Target, an AsnC family transcriptional regulator from the TACK group: MERLDDIDLAILRILQEDCKKNIAEISEALNIPKSTVHYRISRLEKMGFIEGCYAKLNSEKLGKSFIGVTLVRARYSPGYHETVGEKISKIPGVMAVYFVFGDTDFVVISRAANRDELMSIVEQMMKIEEIERTSTMIVAKVIKEDMKIQI

Starting design, a 63-residue minibinder: MISFKDLLRNLSSELIGEFDFDEDYYGYRVDIDKKEKTLIEYIYNAEDGKLRIYRYTFEILKQ

Predicted structure:
């Protein structure tokens, strides 16, 4: 019962494309009863496979066309990946924080209205005592930006 | 404390590199090192097609 079956995966594929699709639409698309769809979605939510439903916003129309990729080097201390990472994650405009192994500690994705706003985000990162170095690149072109998971 | 977002306006820069680039080859990059107290800025100028690299030395004060 902890394993997903073909119906569960089909529901997840549909919802990942359009999370506003209602039970009747899913029931029709999959040719299964509405009660089954309702039960499966409820279970998938309770089990944590569905974490939420969010609108995909047009960043350029909202005036948020600048994306920064920041590589962060931080001073080591036990547990720093959690403490420093959390501090970075709370900065408005930061969209993603990845702790990685290598010459850098964190990869940070930020979105902003202009270069000055992006540099303000970097400034807030540099106020974190443990952060020693940053390298920030403004994204020249977005080729693909997709949060959908292959399933 | 000097805000480092004002750094580009308030401290003299040192030009440390200049390169010709093909048209429209460009982005913007900034590297910041607190230990060396340096900022390295990579700027493409579309008017003359050159990538210029500037070094600034700065101070960051703890709040």
């Amino acid at each position: 019962m902890e394993r997903l079956d073909d119906i569960d995966l089909a529901i997840l594929r549909i919802l990942q494309e359009d999370c506003k699709k209602n039970i009747a639409e899913i029931s029709e698309a999959l040719n299964i009863p509405k009660s089954t769809v309702h039960y499966r979605i409820s279970r998938l939510e309770k089990m944590g496979f569905i974490e939420g439903c969010y609108a995909k916003l047009n960043s350029e129309k909202l005036g948020k066309s600048f994306i920064g990729v920041t590589l962060v080097r931080a001073r080591y201390s036990p547990g720093y990946h959690e403490t420093v990472g959390e501090k970075i994650s709370k900065i408005p405009g930061v969209m993603a924080v990845y702790f990685v192994f290598g010459d850098t500690d964190f990869v940070v994705i930020s979105r902003a209205a202009n270069r000055d706003e992006l540099m303000s985000i970097v400034e807030q990162m540099m106020k974190i005592e443990e952060i020693e170095r940053t390298s920030t690149m403004i994204v020249a072109k977005v080729i693909k930006e997709d949060m959908k998971i292959q399933i | 404390m000097i805000s480092f977002k004002d750094l580009l306006r308030n401290l003299s820069s040192e030009l440390i590199g200049e390169f010709d680039f093909d048209e429209d080859y460009y982005g913007y990059r900034v590297d910041i090192d607190k230990k060396e107290k340096t900022l390295i800025e990579y700027i493409y100028n579309a008017e003359d097609g050159k990538l210029r690299i500037y070094r600034y030395t700065f101070e960051i004060l703890k709040q």

The site combined a target strand, Glu132 to Ile138, with a helix carrying Met119, Val122, Glu123 and Met126. The binder's second strand paired with the target strand through backbone hydrogen bonds, while its Phe4 lay against the helix. Every residue numbered above 100 here belongs to the target, and the rest to the binder.

All structures and effects on binding were computed, with nothing measured at the bench. Each round was compared with the parent sequence, the best design up to that point.

## Round 1: positions 7 and 35

The first edits were p.Leu7Thr and p.Lys35Arg, both in loops. Leu7 had no steady target contact, and Lys35 only grazed Glu132. The pair brought a predicted gain and became the parent sequence.

Thr7 packed against Glu123 and hydrogen-bonded to it through both side chain and backbone, while Arg35 remained peripheral. Nearby, Ile2 reached Met119, and the Asp6 backbone bonded to Glu123 despite their like charges. A hydroxyl suits a carboxylate, so threonine may have anchored this loop, though neither edit was tested alone.

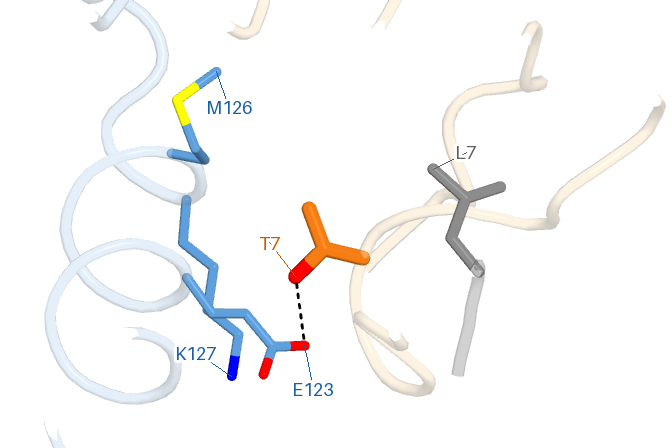
p.Leu7Thr near Glu123, Met126 and Lys127, with the old binder laid onto the new pose: old side chain gray, new one orange, target residues blue. The close-ups each come from a single predicted structure, whose polar contacts are dashed; the text counts only contacts that most of the models share.

## Round 2: position 34

The edit p.Lys34Tyr replaced a loop lysine that hydrogen-bonded to the backbone of Met126, Ile128 and Ile131 and packed on Met126 and Glu132. Predicted binding was essentially unchanged, and the parent sequence stayed.

Tyrosine gave up those side-chain bonds but kept the packing and a backbone bond to Glu132. Phe4 and Leu8 now met Met126, so added burial may have offset the missing polar contacts.

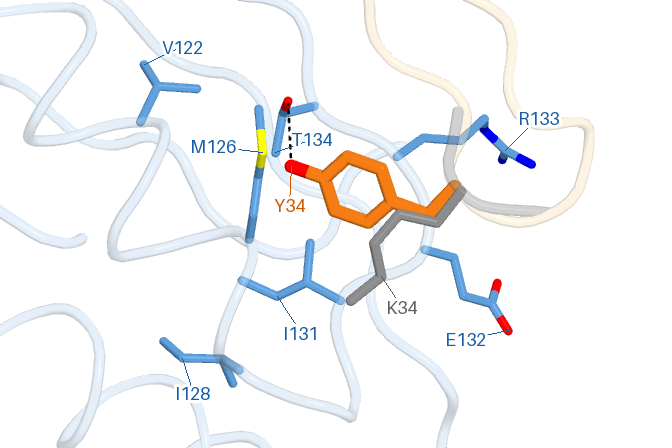
p.Lys34Tyr among Met126, Ile128, Ile131 and Glu132.

## Round 3: positions 34 and 35

Next, p.Lys34Arg changed that same hydrogen-bonding lysine, and p.Arg35Ala shortened the residue brushing Glu132. The result was a predicted loss.

Arg34 preserved the lysine's contacts and added Glu129, while Ala35 made none. Thr7 also lost its side-chain bond to Glu123. That distant change may have mattered, but the two edits could not be separated.

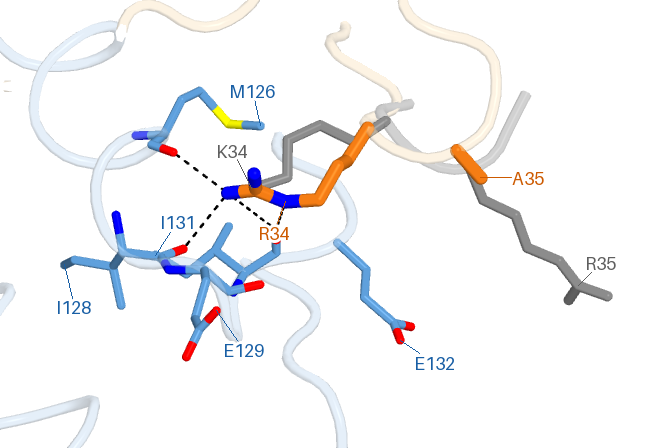
p.Lys34Arg and p.Arg35Ala beside Met126, Glu129 and Glu132.

## Round 4: positions 29 and 32

Both p.Arg29Leu and p.Ile32Met lay in the pairing strand, where Arg29 rested on Met137 and Ile32 on Met126, with a backbone bond to Thr134. Together they produced a predicted loss.

Met32 added Arg133 to its contacts, and Glu41 formed a salt bridge with Arg115. Leu29, however, faced Arg115, Leu118, Met119 and Ile138 and took up a backbone bond to Thr136, while Tyr28 left Met119. This suggested that the strand had slipped into a less favorable alignment.

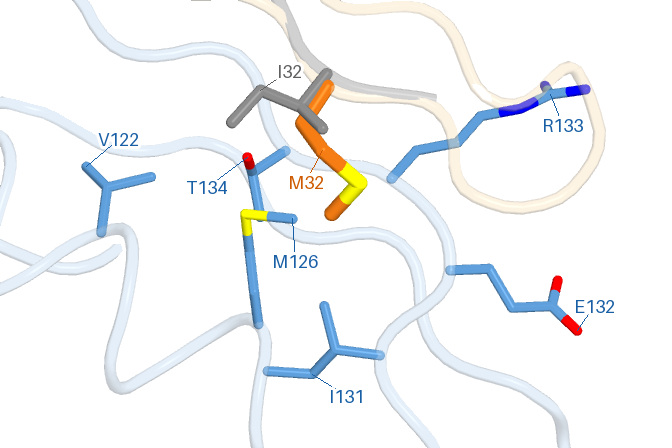
p.Ile32Met near Met126, Arg133 and Thr134.

## Round 5: positions 25 and 32

Here p.Tyr25Trp enlarged a loop residue touching Ala140, and p.Ile32Ser shrank the strand residue on Met126. A predicted loss followed.

Trp25 made no steady contact. Ser32 still touched Met126 and added hydrogen bonds to Thr134, but Phe4 left Met119 and Glu123 as Leu8 and Leu39 met Met126. The new polar bonds may have been a poor trade for isoleucine's hydrophobic bulk.

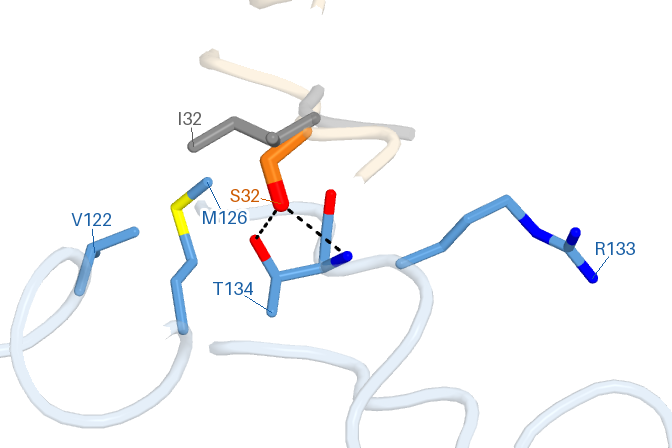
p.Ile32Ser beside Val122, Met126 and Thr134.

## Round 6: positions 2, 4 and 7

The edits p.Ile2Trp, p.Phe4Asn and p.Thr7Lys all faced the helix. Ile2 and Phe4 had packed on Met119, and Phe4 and Thr7 on Glu123. The combination registered a predicted loss.

Trp2 spanned Met119 and Glu123, but Asn4 and Lys7 held nothing steadily, and Asp6 lost its backbone bond. One large ring apparently could not replace these anchors, and lysine found no salt bridge with the nearby glutamate.

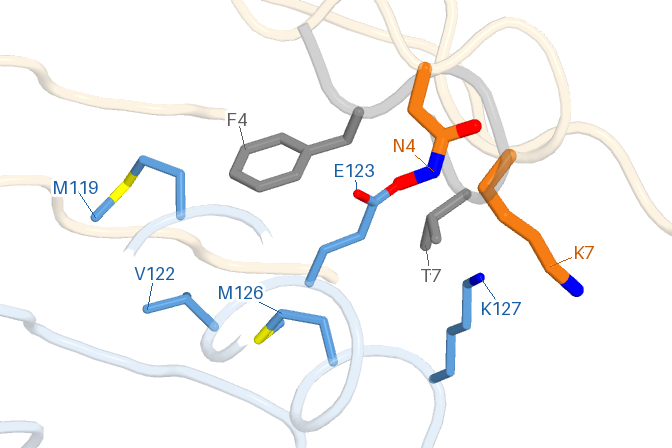
p.Thr7Lys and p.Phe4Asn along Met119, Val122 and Glu123.

## Round 7: positions 32 and 34

With p.Ile32Leu and p.Lys34Ile, two residues that packed on Met126 and paired with the target strand changed at once. The predicted loss was large.

The binder could no longer be placed with confidence, so its contacts were unknown. Losing lysine's side-chain bonds seemed an incomplete explanation, since tyrosine had done without them. Altered branching at both positions may have spoiled the fit.

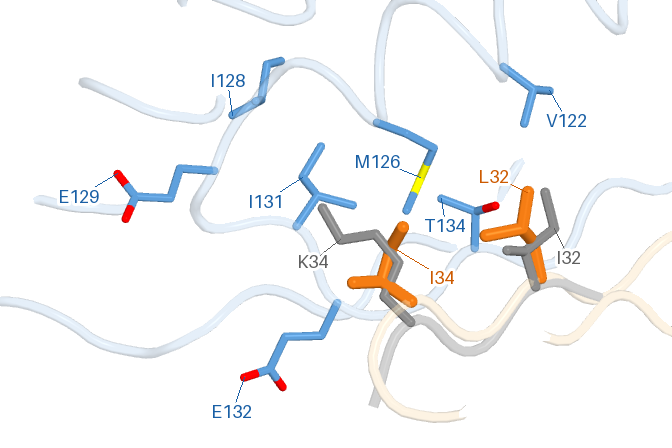
p.Lys34Ile and p.Ile32Leu near Met126, Glu132 and Thr134.

## Round 8: position 3

The single edit p.Ser3Asn changed a loop residue with no steady target contact. It delivered a predicted gain and was carried forward into the parent sequence.

Asn3 made no steady contact either, but neighboring Phe4 now packed on Val122. The benefit was probably indirect, through a loop shape that seated the ring better.

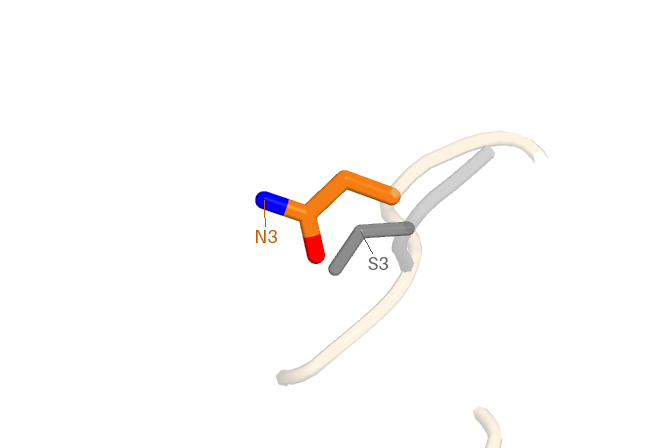
p.Ser3Asn, with no target residue close enough to be drawn.

## Round 9: positions 2 and 62

This round combined p.Ile2Arg, at a residue packed on Met119, with p.Lys62Glu, at one that did not touch the target. The pair came out as a predicted loss.

Neither new side chain found a steady partner. A hydrophobic contact given up without replacement was the simplest explanation.

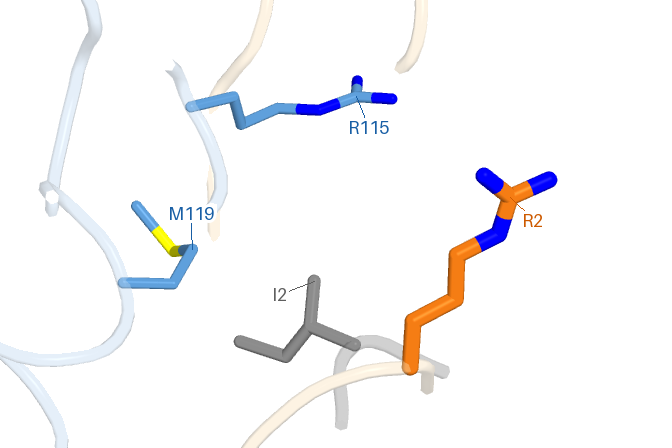
p.Ile2Arg near Arg115 and Met119.

## Round 10: position 2

Made by itself, p.Ile2Arg again replaced the isoleucine on Met119. This too was a predicted loss.

Arg2 remained unpaired. Asn3 bonded to Asp116 and touched Met119, and Thr7 reached Lys127, but these additions apparently did not make up for the isoleucine's packing.

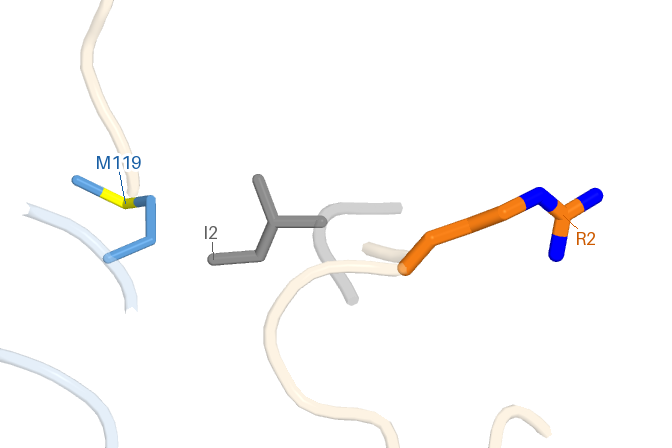
p.Ile2Arg beside Met119.

## Round 11: positions 2, 21 and 62

The edits were p.Ile2Arg, p.Phe21Tyr and p.Lys62Glu. Of the old residues, only Ile2 had a steady contact, with Met119. This time the predicted loss was large.

Arg2 merely brushed Asp116, and Tyr21 and Glu62 stayed off the target. Only a hydroxyl at position 21 distinguished this design from round 9, and the contacts did not explain its cost.

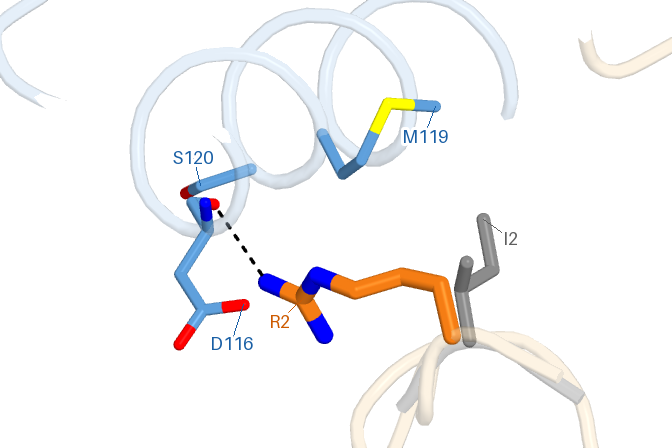
p.Ile2Arg near Asp116, Met119 and Ser120.

## Round 12: positions 3, 7 and 30

Next came p.Asn3His, p.Thr7Asn and p.Val30Phe. Asn3 had no steady contact, Thr7 bonded to Glu123, and the strand's Val30 packed on Met119. A large predicted loss resulted.

His3 stayed free and Asn7 only skimmed Glu123. Phe30 spread over Met119, Val122 and Thr136, while Ile2 and Phe4 left Met119 and Phe4 also left Val122. The bigger ring may have crowded the loop off the helix.

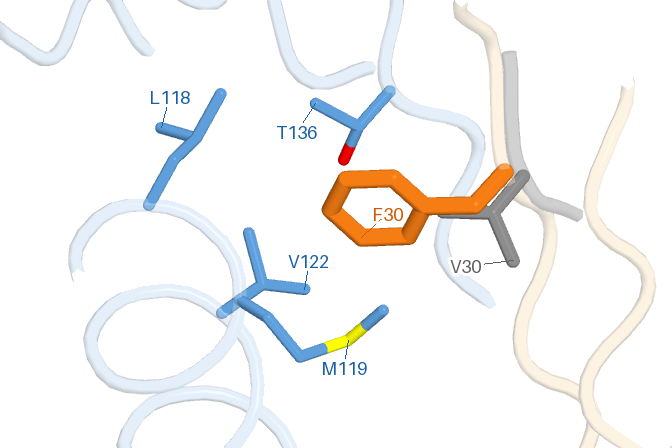
p.Val30Phe among Leu118, Met119, Val122 and Thr136.

## Round 13: position 5

The edit p.Lys5Pro replaced a loop lysine at the fringe of Glu123. It led to a predicted loss.

Pro5 packed on Glu123, but Ile2 lost Met119, and Phe4 lost both Met119 and Val122. Proline restricts the backbone, and probably bent the loop away from more valuable contacts.

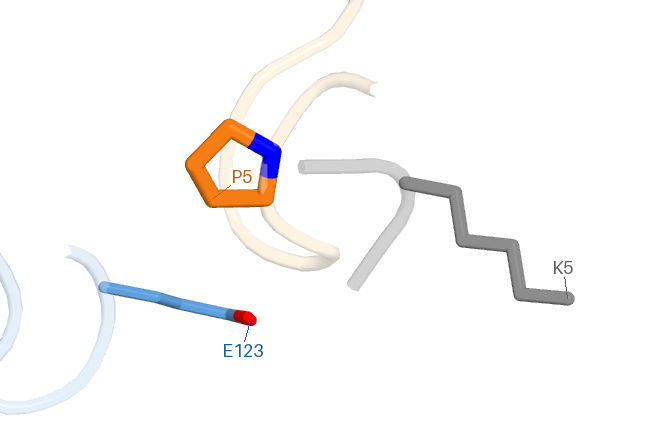
p.Lys5Pro beside Glu123, with the old binder laid onto the new pose.

## Round 14: positions 4 and 34

Here p.Phe4Gly removed the ring on Met119, Val122 and Glu123, and p.Lys34Glu reversed the charge facing the backbone of Met126, Ile128 and Ile131. The design suffered a large predicted loss.

No reliable binding arrangement emerged. Either edit could have been responsible: glycine offers no side chain to bury, and glutamate is ill suited to backbone carbonyls and the acidic Glu132.

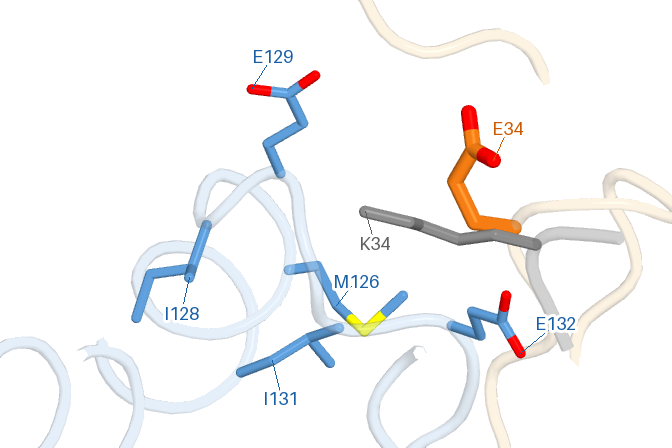
p.Lys34Glu near Met126, Ile128, Ile131 and Glu132.

## Round 15: position 25

The edit p.Tyr25Trp returned alone, at the loop residue resting on Ala140. There was no appreciable predicted change, so tyrosine stayed.

Trp25 touched both Ala140 and Lys141, suggesting that this edge accepted either ring. That pointed toward Ser32 as the trouble in round 5, although the parent sequence had since changed.

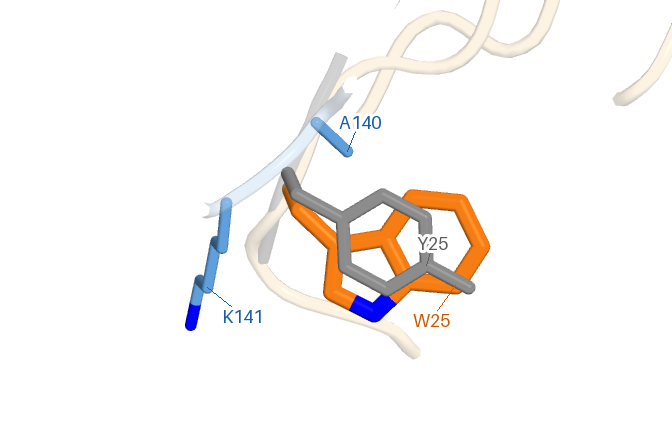
p.Tyr25Trp beside Ala140 and Lys141.

## Round 16: positions 24, 33 and 35

The edits p.Asp24Glu, p.Asp33Glu and p.Arg35Lys each preserved charge. Asp24 had formed a salt bridge with Lys141, Asp33 had packed on Arg133, and Arg35 on Glu132. Together they incurred a large predicted loss.

Glu24 lost the bridge, Glu33 and Lys35 made only glancing contacts, and Tyr25 left Ala140. Side-chain length and shape seemed to matter even with the charges unchanged.

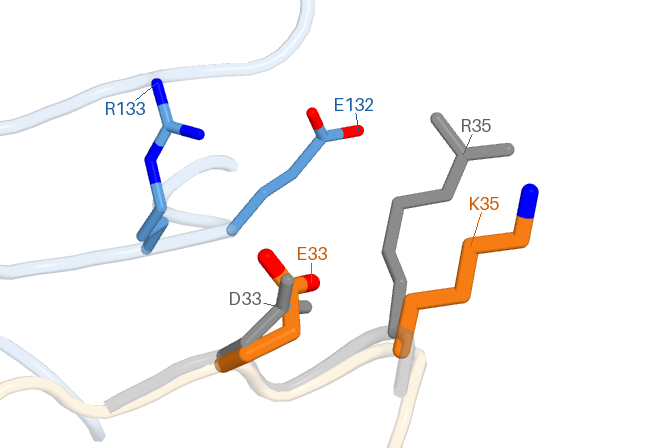
p.Asp33Glu and p.Arg35Lys beside Glu132 and Arg133.

## Round 17: positions 5, 32 and 33

This round brought together p.Lys5Phe, p.Ile32Thr and p.Asp33Val. Lys5 had grazed Glu123, Ile32 had packed on Met126, and Asp33 on Arg133. The outcome was a large predicted loss.

The binder's placement was too uncertain to read contacts. A more polar residue by Met126 and an uncharged one by Arg133 were plausible causes, but neither was isolated.

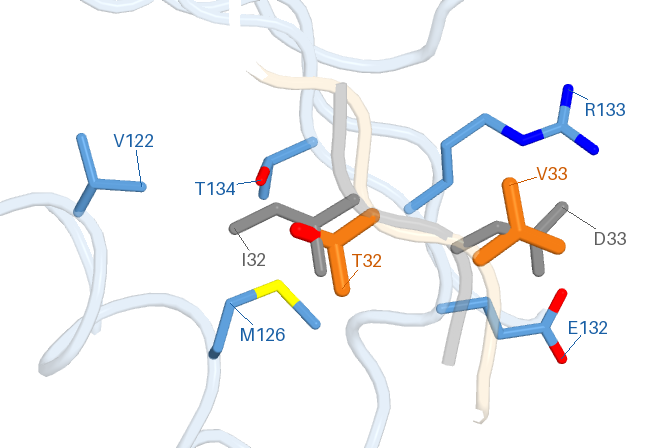
p.Ile32Thr and p.Asp33Val near Met126, Arg133 and Thr134.

## Round 18: positions 7 and 29

With p.Thr7Ile and p.Arg29Lys, two hydrogen-bonding residues changed: Thr7 had bonded to Glu123, and Arg29 to Ser135 while packing on Met137. They gave a predicted loss.

Ile7 bonded to Glu123 only through its backbone and packed on Met126 and Lys127. Lys29 kept only Met137. Lys5 and Asp6 added helix contacts, but Phe4 left Val122. The missing side-chain bonds likely contributed.

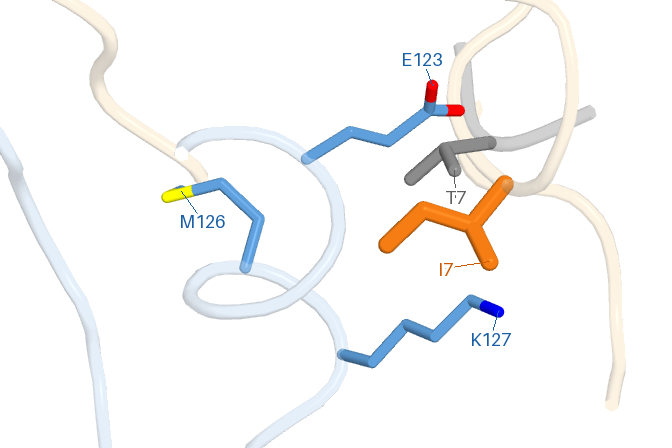
p.Thr7Ile beside Glu123, Met126 and Lys127.

## Round 19: positions 2, 10 and 62

The edits were p.Ile2Arg, p.Asn10Phe and p.Lys62Glu. Ile2 had packed on Met119, while Asn10, in the first strand, and Lys62 had no steady contacts. The trio earned a predicted gain and became the parent sequence.

Arg2 now formed a salt bridge with Asp116, despite lying close to Arg115. Asn3 and Thr7 added the same contacts as in round 10. Phe10 and Glu62 stayed off the target, yet Phe10 was the only difference from round 9. It may have shaped the binder so that arginine could reach its partner.

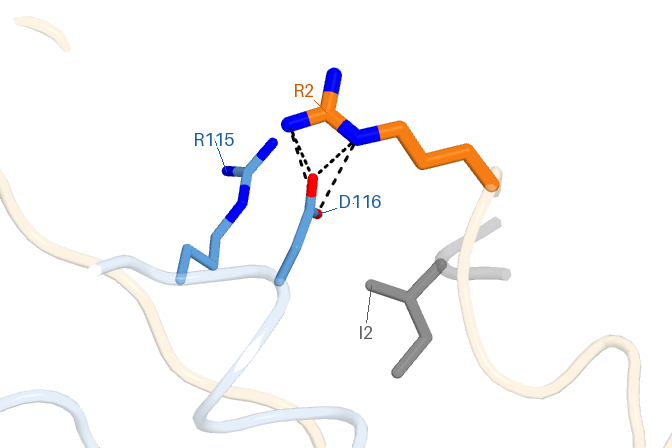
p.Ile2Arg beside Arg115 and Asp116, with the old binder laid onto the new pose.

## What the target favored

The best design came from round 19 and carried p.Ile2Arg, p.Ser3Asn, p.Leu7Thr, p.Asn10Phe, p.Lys35Arg and p.Lys62Glu. It showed a large predicted gain over the start, with a confidently modelled interface.

Final sequence: MRNFKDTLRFLSSELIGEFDFDEDYYGYRVDIDKREKTLIEYIYNAEDGKLRIYRYTFEILEQ

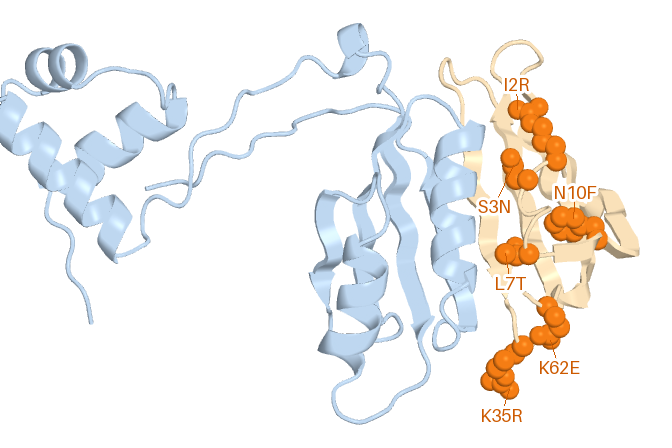
The final complex, with the target pale blue, the binder pale orange and side chains that differ from the start as orange spheres.

The predictions favored an intact pairing strand, with Tyr28 against Ile138, compact hydrophobic Val30 and Ile32 against Met119 and Met126, and polar Arg29 and Asp31 bonding to Ser135. At its end they favored retaining Asp33 and Arg35, while position 34 accepted either lysine's hydrogen bonds or tyrosine's packing.

Along the helix, they favored an aromatic Phe4 over Met119 and Val122, a small hydroxyl-bearing Thr7 at Glu123, and Asn3 beside them. Position 2 needed a partner: isoleucine had Met119, while arginine paid off only in the design with Phe10, where it bridged to Asp116.

The models argued against proline at position 5, and against combinations that stripped Phe4, enlarged Val30, replaced Ile32 or resized the flanking charged residues, although those combinations left individual blame uncertain. Extra contacts at an edited residue repeatedly came with a predicted loss when established ones were displaced.